User: The target is a universal stress protein family protein from Nitrosocosmicus: MYKDLNISRILVGIDGSEYSIRALEFSKNLAHKYNSQIIAFTAFNIPDMYKIFEKREEDYNTISIEKEIRELKILLSNLTKKAIEEGINLKSVFYDTKLTPDLAMTEYAESEGVNHIVIGYRGRSFENLLIGNIATSIVKISKCSVTIIK

The starting design is a 66-residue minibinder: MERLRRRFPLEYGRYLDFELRRINGDRYVLRIYFEDEDIYYIFRFVGTLEEVEERAEEILEFYSKQ

Co-folded model of the target and the binder:
Amino acid sequence: MYKDLNISRILVGIDGSEYSIRALEFSKNLAHKYNSQIIAFTAFNIPDMYKIFEKREEDYNTISIEKEIRELKILLSNLTKKAIEEGINLKSVFYDTKLTPDLAMTEYAESEGVNHIVIGYRGRSFENLLIGNIATSIVKISKCSVTIIK
Amino acid sequence: MERLRRRFPLEYGRYLDFELRRINGDRYVLRIYFEDEDIYYIFRFVGTLEEVEERAEEILEFYSKQ
């Protein structure tokens, strides 16, 4: 007799798309069943990103990437607050790295003892397009189980 | 691979955690961990020992002035 999967720590990719939010909602159902921690994970690469986080709201320029990062920071904060209200153990992570998203997620998963990854089939850049290249790469290189939400 | 970790205190009970790991030769991965407003930030940088040490000092100086 061998043990069932122990899903104690779930990594969920968050990029602001509806696909990533559906992936998070699926992960909450898993977390309820397995009493798991959810890690809401976002990766970006911007020179001196730490300075962007300290900018005042009125100092943010109209450059799309800085606005996008601020919106994602706000989203992660709201997800954490909502998880507390729902009694869900959720941790939000913002990972500043030159790694591609697939490598950033799988590197983080391995280093932090993640044993399940949940991702949307499409990302923010491909919202209305059929795409699966990043999701396929994660499935290929991940050392833990992966759920893809379509 | 061996990892070196150091923690530097900041004001208001916050910390910067530095993790340095050697990949090979003179190539290192520096990770800097910072928690603020319930978000965990990780800053990852790869470079020579001199480059990653310079980056660590730069980030420490920035947050020490806040």

Where do they meet?

Model: All structures and outcomes here are computed predictions, not measurements. Binder strand 4 pairs with a target strand, with positions 40, 42 and 44 making backbone hydrogen bonds to target S92, F94 and D96. Binder R31 and R44 form salt bridges with target E107, while the binder's helix rests against target Y50. Below, mutated residues are the binder's and their contact partners are the target's.

User: Y40 touches K91 and V93, Y41 touches F53 and F94, and R44 lies across Y95, T97 and L99. What does Y40A+Y41L+R44N do?

Model: It comes out far behind in the prediction, with no reliable placement on the target. Shrinking these side chains together probably strips packing from the paired strand.

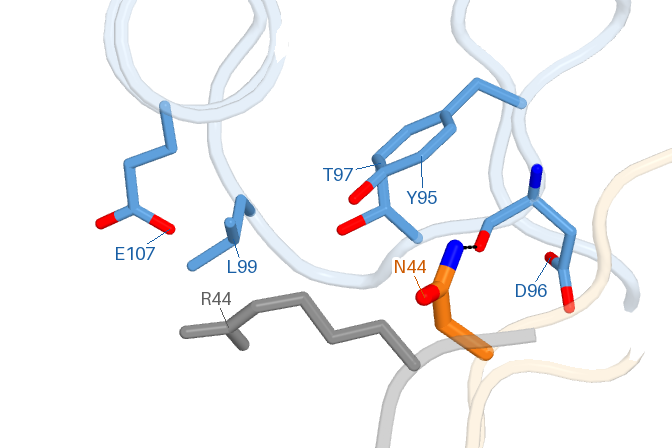
R44N near target Y95, T97, L99 and E107, with the old side chain gray, the new one orange and target residues blue. Here and below, any dashes link polar atoms that lie close in one sampled model; the text counts only contacts that most of the models share.

User: And I42V+F43D+I59W? I42 sits against V93, Y95 and Y108, F43 against Y50 and D96, and helix residue I59 against Y50.

Model: This candidate is predicted to bind far worse, and its position is uncertain. Aspartate may repel target D96, though its effect is not isolated.

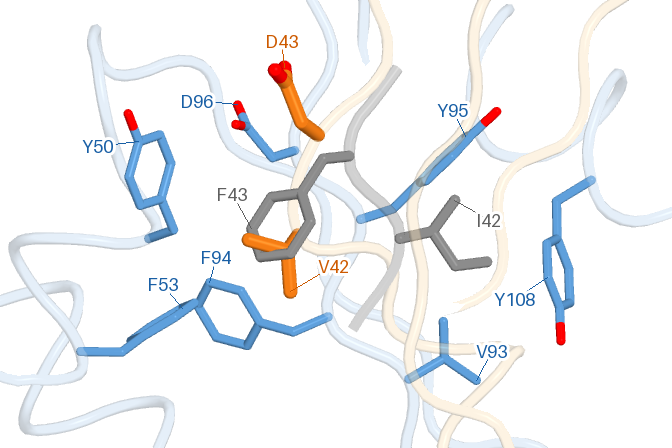
I42V+F43D overlaid on the template's pose, near target Y50, Y95, D96 and Y108.

User: What about I39S+Y40V, where I39 meets K73 and Y40 covers K91 and V93?

Model: It falls far behind in the prediction, without a convincing complex. Both mutations may remove useful packing at the start of strand 4.

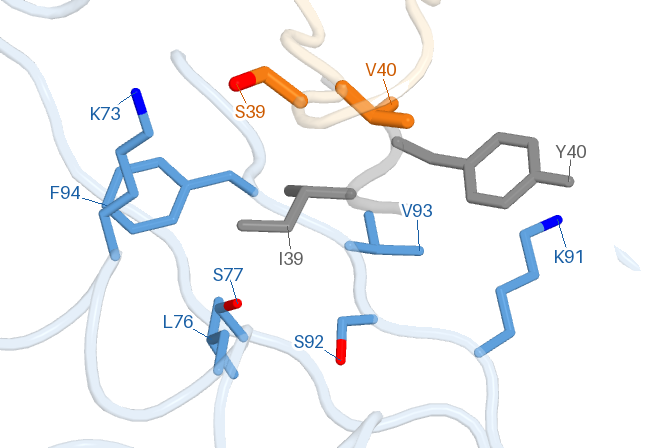
I39S+Y40V overlaid on the template's pose, near target K73, K91 and V93.

User: R31, on strand 3, bonds to Y95 and E107, Y41 contacts F53 and F94, and helix residue F62 contacts Y50, K51 and E54. How does R31P+Y41F+F62Y fare?

Model: Predicted binding is far worse, and no clear arrangement emerges. Proline cannot keep the salt bridge and may distort the strand.

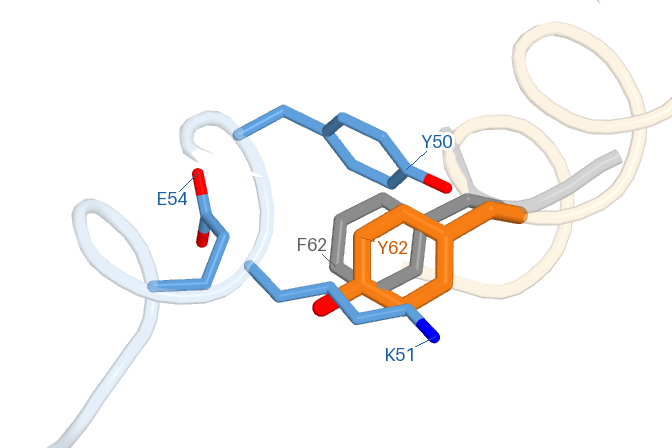
F62Y overlaid on the template's pose, beside target Y50, K51 and E54.

User: R31S+Y40W+F43N changes residues touching E107, K91 and D96, respectively. What happens?

Model: The prediction puts it far behind, with no dependable contacts. Losing a salt bridge while reshaping the paired strand is a plausible cause.

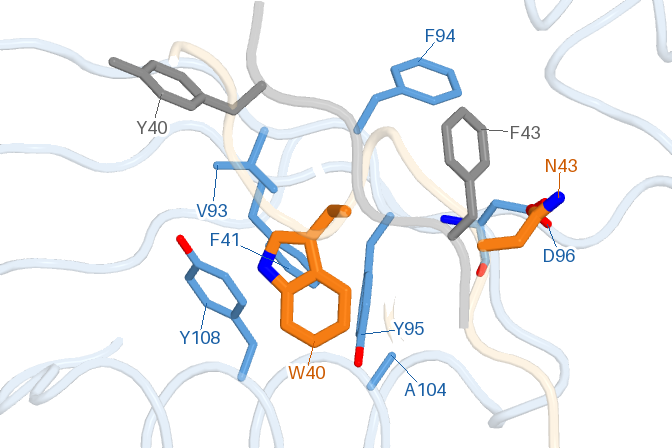
Y40W+F43N overlaid on the template's pose, near target V93, Y95, D96 and Y108.

User: In the loop before strand 4, E37 has no steady partner and D38 touches T80. What of E37D+D38G+Y40E, which also replaces the ring against K91 and V93?

Model: It comes out ahead in the prediction and becomes the template. E40 keeps the backbone pairing and adds a salt bridge to target K91. D37 grazes S77, G38 grazes T80 and S92, and binder E58 gains a hydrogen bond to Y50. Charge pairing and a more pliable loop could both contribute.

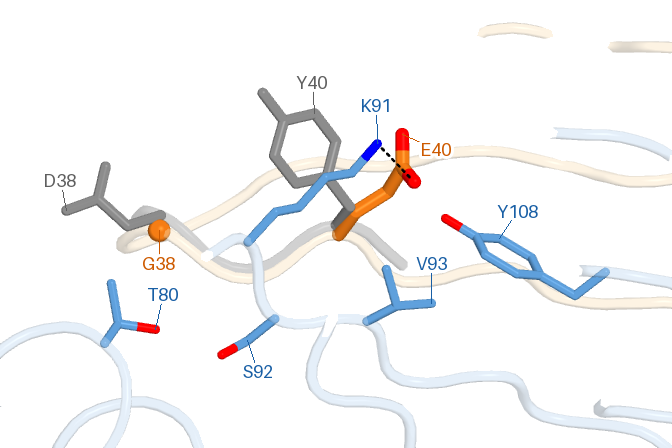
D38G+Y40E near target T80, K91 and S92.

User: Y41 now touches K73 and F94, R44 reaches E107, and helix residue R55 pairs with D48. What does Y41Q+R44S+R55N give?

Model: It is predicted to bind worse. Q41 hydrogen-bonds to K73 and still touches F94, while S44 keeps only Y95 and the backbone bond. N55 has no steady partner, and binder F62 leaves Y50. The lost salt bridges and packing probably outweigh the new bond.

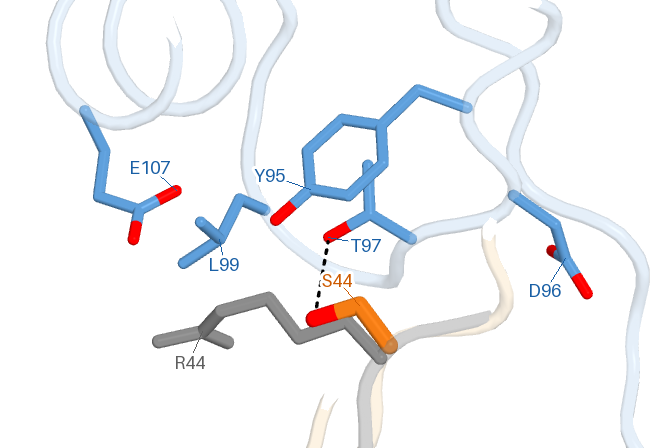
R44S near target Y95, D96 and E107.

User: And R21E+F43E? R21, on strand 2, pairs with E107, and F43 rests on M49 and D96.

Model: This one lands far behind in the prediction and cannot be placed reliably. Each mutation puts an acid near a target acid, suggesting repulsion.

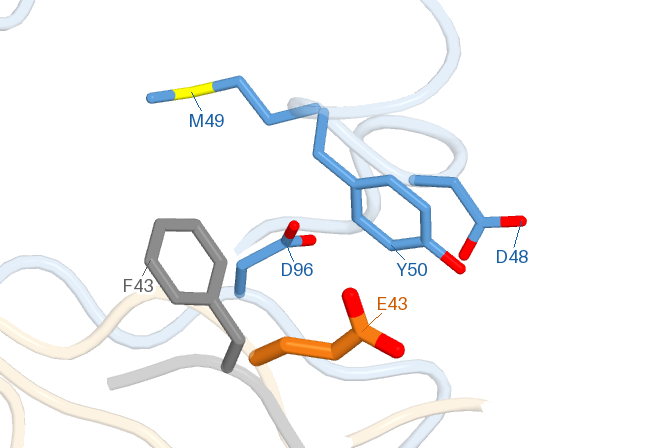
F43E overlaid on the template's pose, near target D48, M49 and D96.

User: D37 brushes S77, R44 spans Y95 and E107, and F62 touches Y50 and E54. How about D37Y+R44V+F62K?

Model: Modelled binding is far worse, with no settled arrangement. Valine lacks arginine's reach and charge, and lysine may replace the helix's aromatic packing poorly.

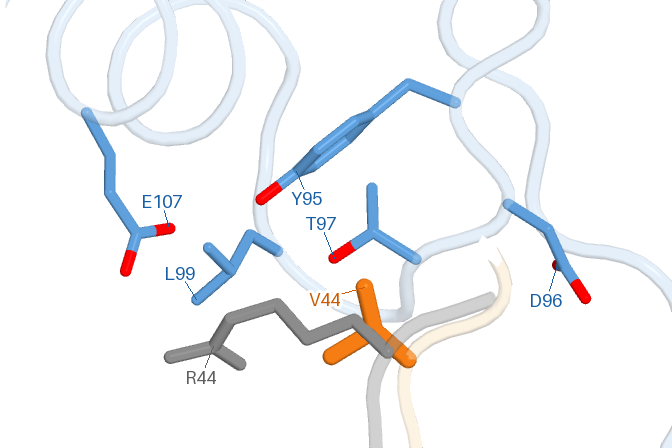
R44V near target Y95, L99 and E107.

User: R31 bonds to Y95 and E107, G38 skims T80 and S92, and helix residue Y63 has no steady contact. What does R31M+G38S+Y63K do?

Model: It comes out behind in the prediction. M31 touches Y95 without either polar bond, S38 rests against T80, and K63 stays free. The binder's helix loses its bonds to D48 and Y50, and its I59 shifts from Y50 to F53. The missing polar bonds may explain the decline.

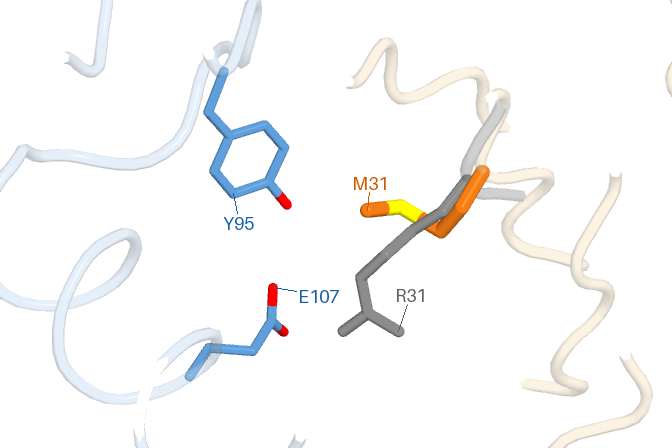
R31M beside target Y95 and E107.

User: I39 lies against K73, L76 and S92, and F43 against M49 and D96. What about I39F+F43H?

Model: It is predicted to bind better and becomes the template. F39 extends its contacts to S77 and F94, and H43 hydrogen-bonds to D96. Fuller packing, a polar partner for that acid, or both may be responsible.

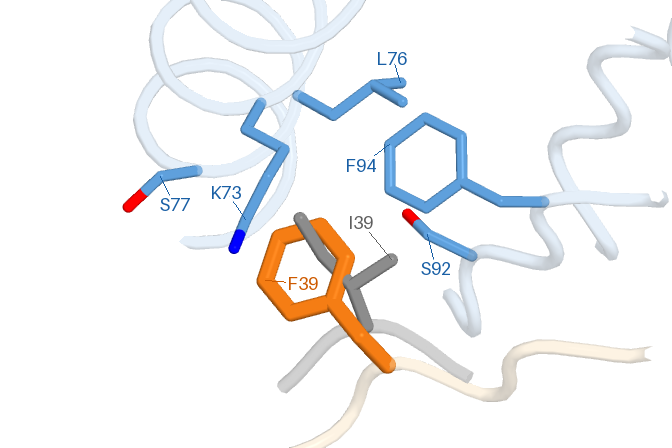
I39F among target K73, L76, S77, S92 and F94.

User: F39Q+E61Y+F62L changes that ring by L76, a helix glutamate without steady contacts, and the ring on M49 and Y50. How does it fare?

Model: It trails far behind in the prediction, with no trustworthy placement. Removing both rings probably costs hydrophobic packing at separate patches.

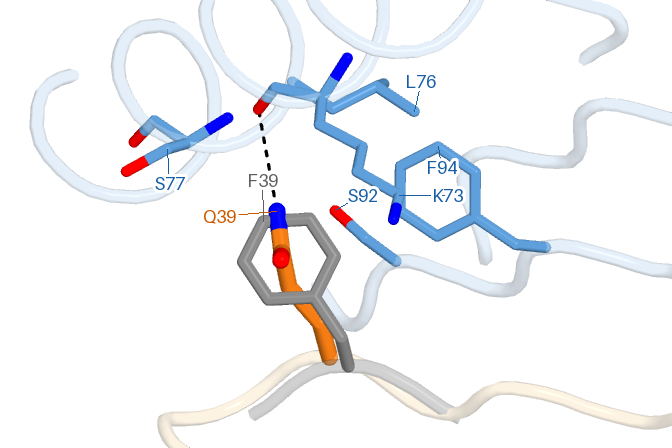
F39Q near target L76, S77 and F94.

User: And R44K+Y63F+K65S? R44 covers Y95, T97, L99 and E107, while the two helix residues lack steady partners.

Model: Predicted binding is worse. K44 keeps Y95, the backbone bond and the salt bridge, but loses T97 and L99, and binder H43 loses packing against D96. F63 gains Y50 and E54, and binder R14 pairs with E54. This hints that arginine's shape matters beyond its charge.

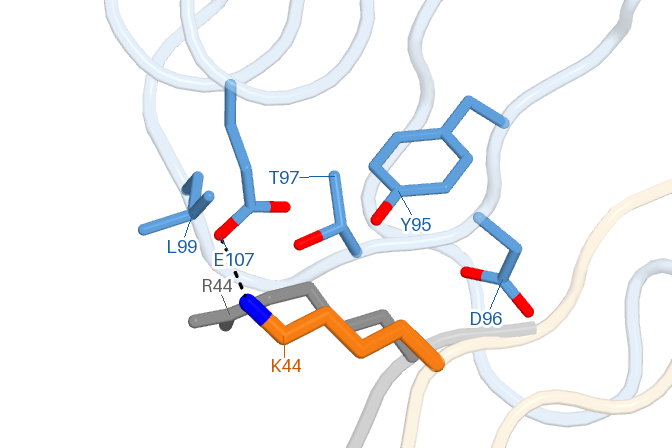
R44K near target T97, L99 and E107.

User: H43 bonds to D96, F62 touches M49 and Y50, and terminal Q66 has no steady partner. What does H43K+F62H+Q66E give?

Model: It comes out far behind in the prediction. Yet K43 forms a salt bridge with D96, touches M49 and bonds to the backbone of I46. H62 keeps only Y50, and E66 stays free. These contacts do not explain so large a drop.

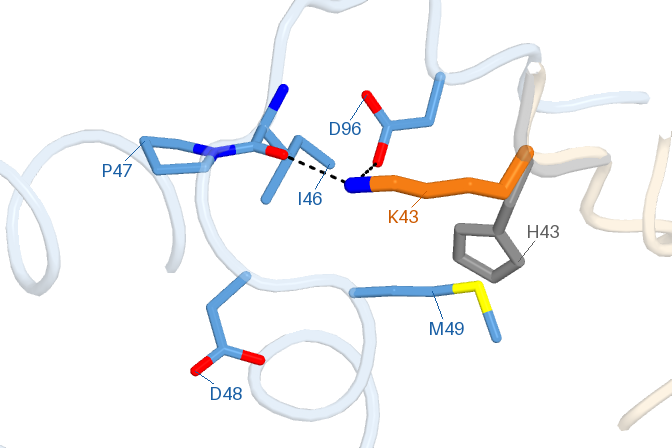
H43K near target I46, M49 and D96.

User: G38 grazes K91 and S92, E40 pairs with K91, and F62 sits on M49 and Y50. What of G38M+E40Q+F62Y?

Model: The candidate is predicted to bind far worse, leaving its position unresolved. Glutamine cannot form the salt bridge, and methionine may crowd the loop.

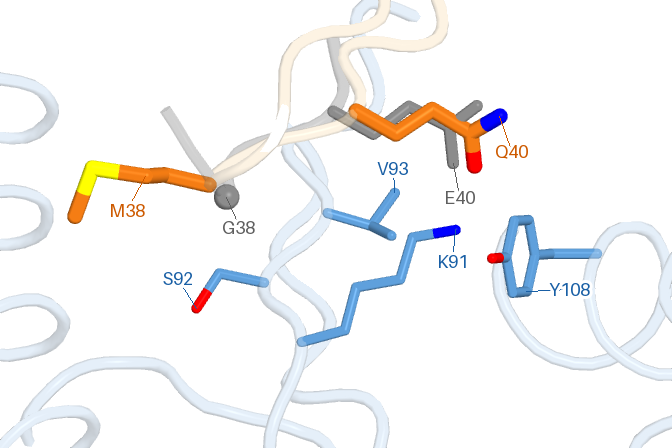
G38M+E40Q overlaid on the template's pose, near target K91, S92 and V93.

User: How about H43A+R44Y+Y63L, replacing the partners of D96 and E107 and a tyrosine without steady contacts?

Model: The prediction leaves it far behind, without a credible complex. Both target acids probably lose a favorable side-chain partner.

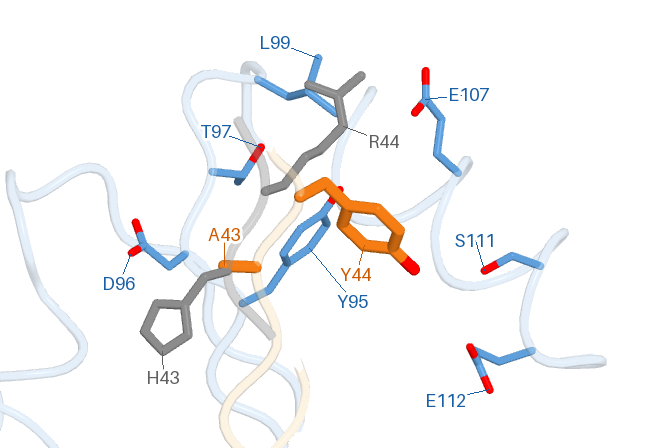
H43A+R44Y near target Y95, D96 and E107.

User: R5 on strand 1 and D36 on strand 3 lack steady contacts, while F39 touches K73, L76, S77, S92 and F94. What does R5I+D36Q+F39V do?

Model: It comes out far ahead in the prediction and becomes the template. I5 and Q36 make no steady contacts, and V39 keeps L76, S77 and S92. New hydrogen bonds involving backbone link binder D37, G38 and F62 to target S77, T80 and Y50, respectively. Smaller valine may let the loop settle closer, and D36Q removes a charge that initially lay near target E54, but no mutation is isolated.

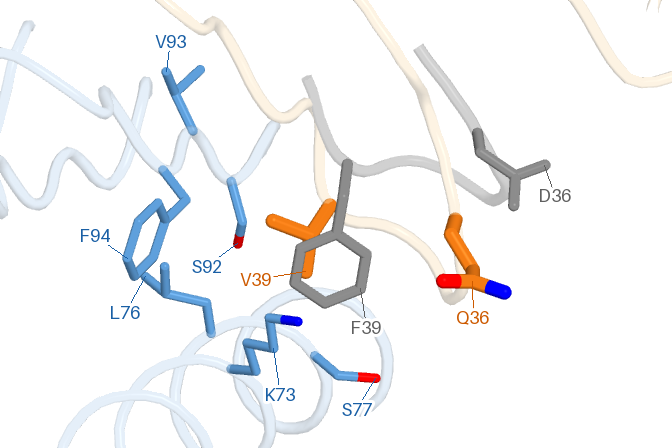
D36Q+F39V with target L76, S77 and S92.

User: Which design is best overall, and what does this target want?

Model: The best carries R5I+D36Q+E37D+D38G+I39V+Y40E+F43H and is predicted to bind far better than the start: MERLIRRFPLEYGRYLDFELRRINGDRYVLRIYFEQDGVEYIHRFVGTLEEVEERAEEILEFYSKQ

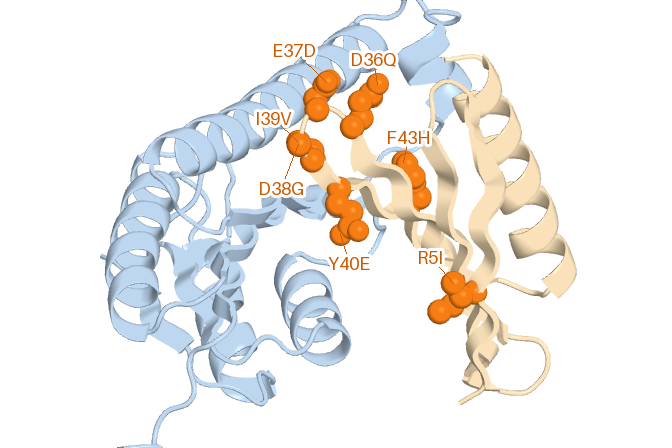
The final complex, with the target pale blue, the binder pale orange and side chains that differ from the start as orange spheres.

The predictions favor a binder strand paired with target S92 to D96. Along it, they favor a hydrophobic residue at 39 against L76, glutamate at 40 for K91, tyrosine at 41 against K73 and F94, isoleucine at 42 against V93, Y95 and Y108, and histidine at 43 for D96. Around these, they favor arginines at binder 31 and 44 for target Y95 and E107, glycine at 38 in the loop, and phenylalanine at 62 against the target helix carrying M49 and Y50.

Candidates fall behind in the prediction when they put an acid at binder 43 or a polar residue at 39, or replace binder R31, R44 or F62. Because every candidate combines mutations, these preferences for individual positions remain inferences.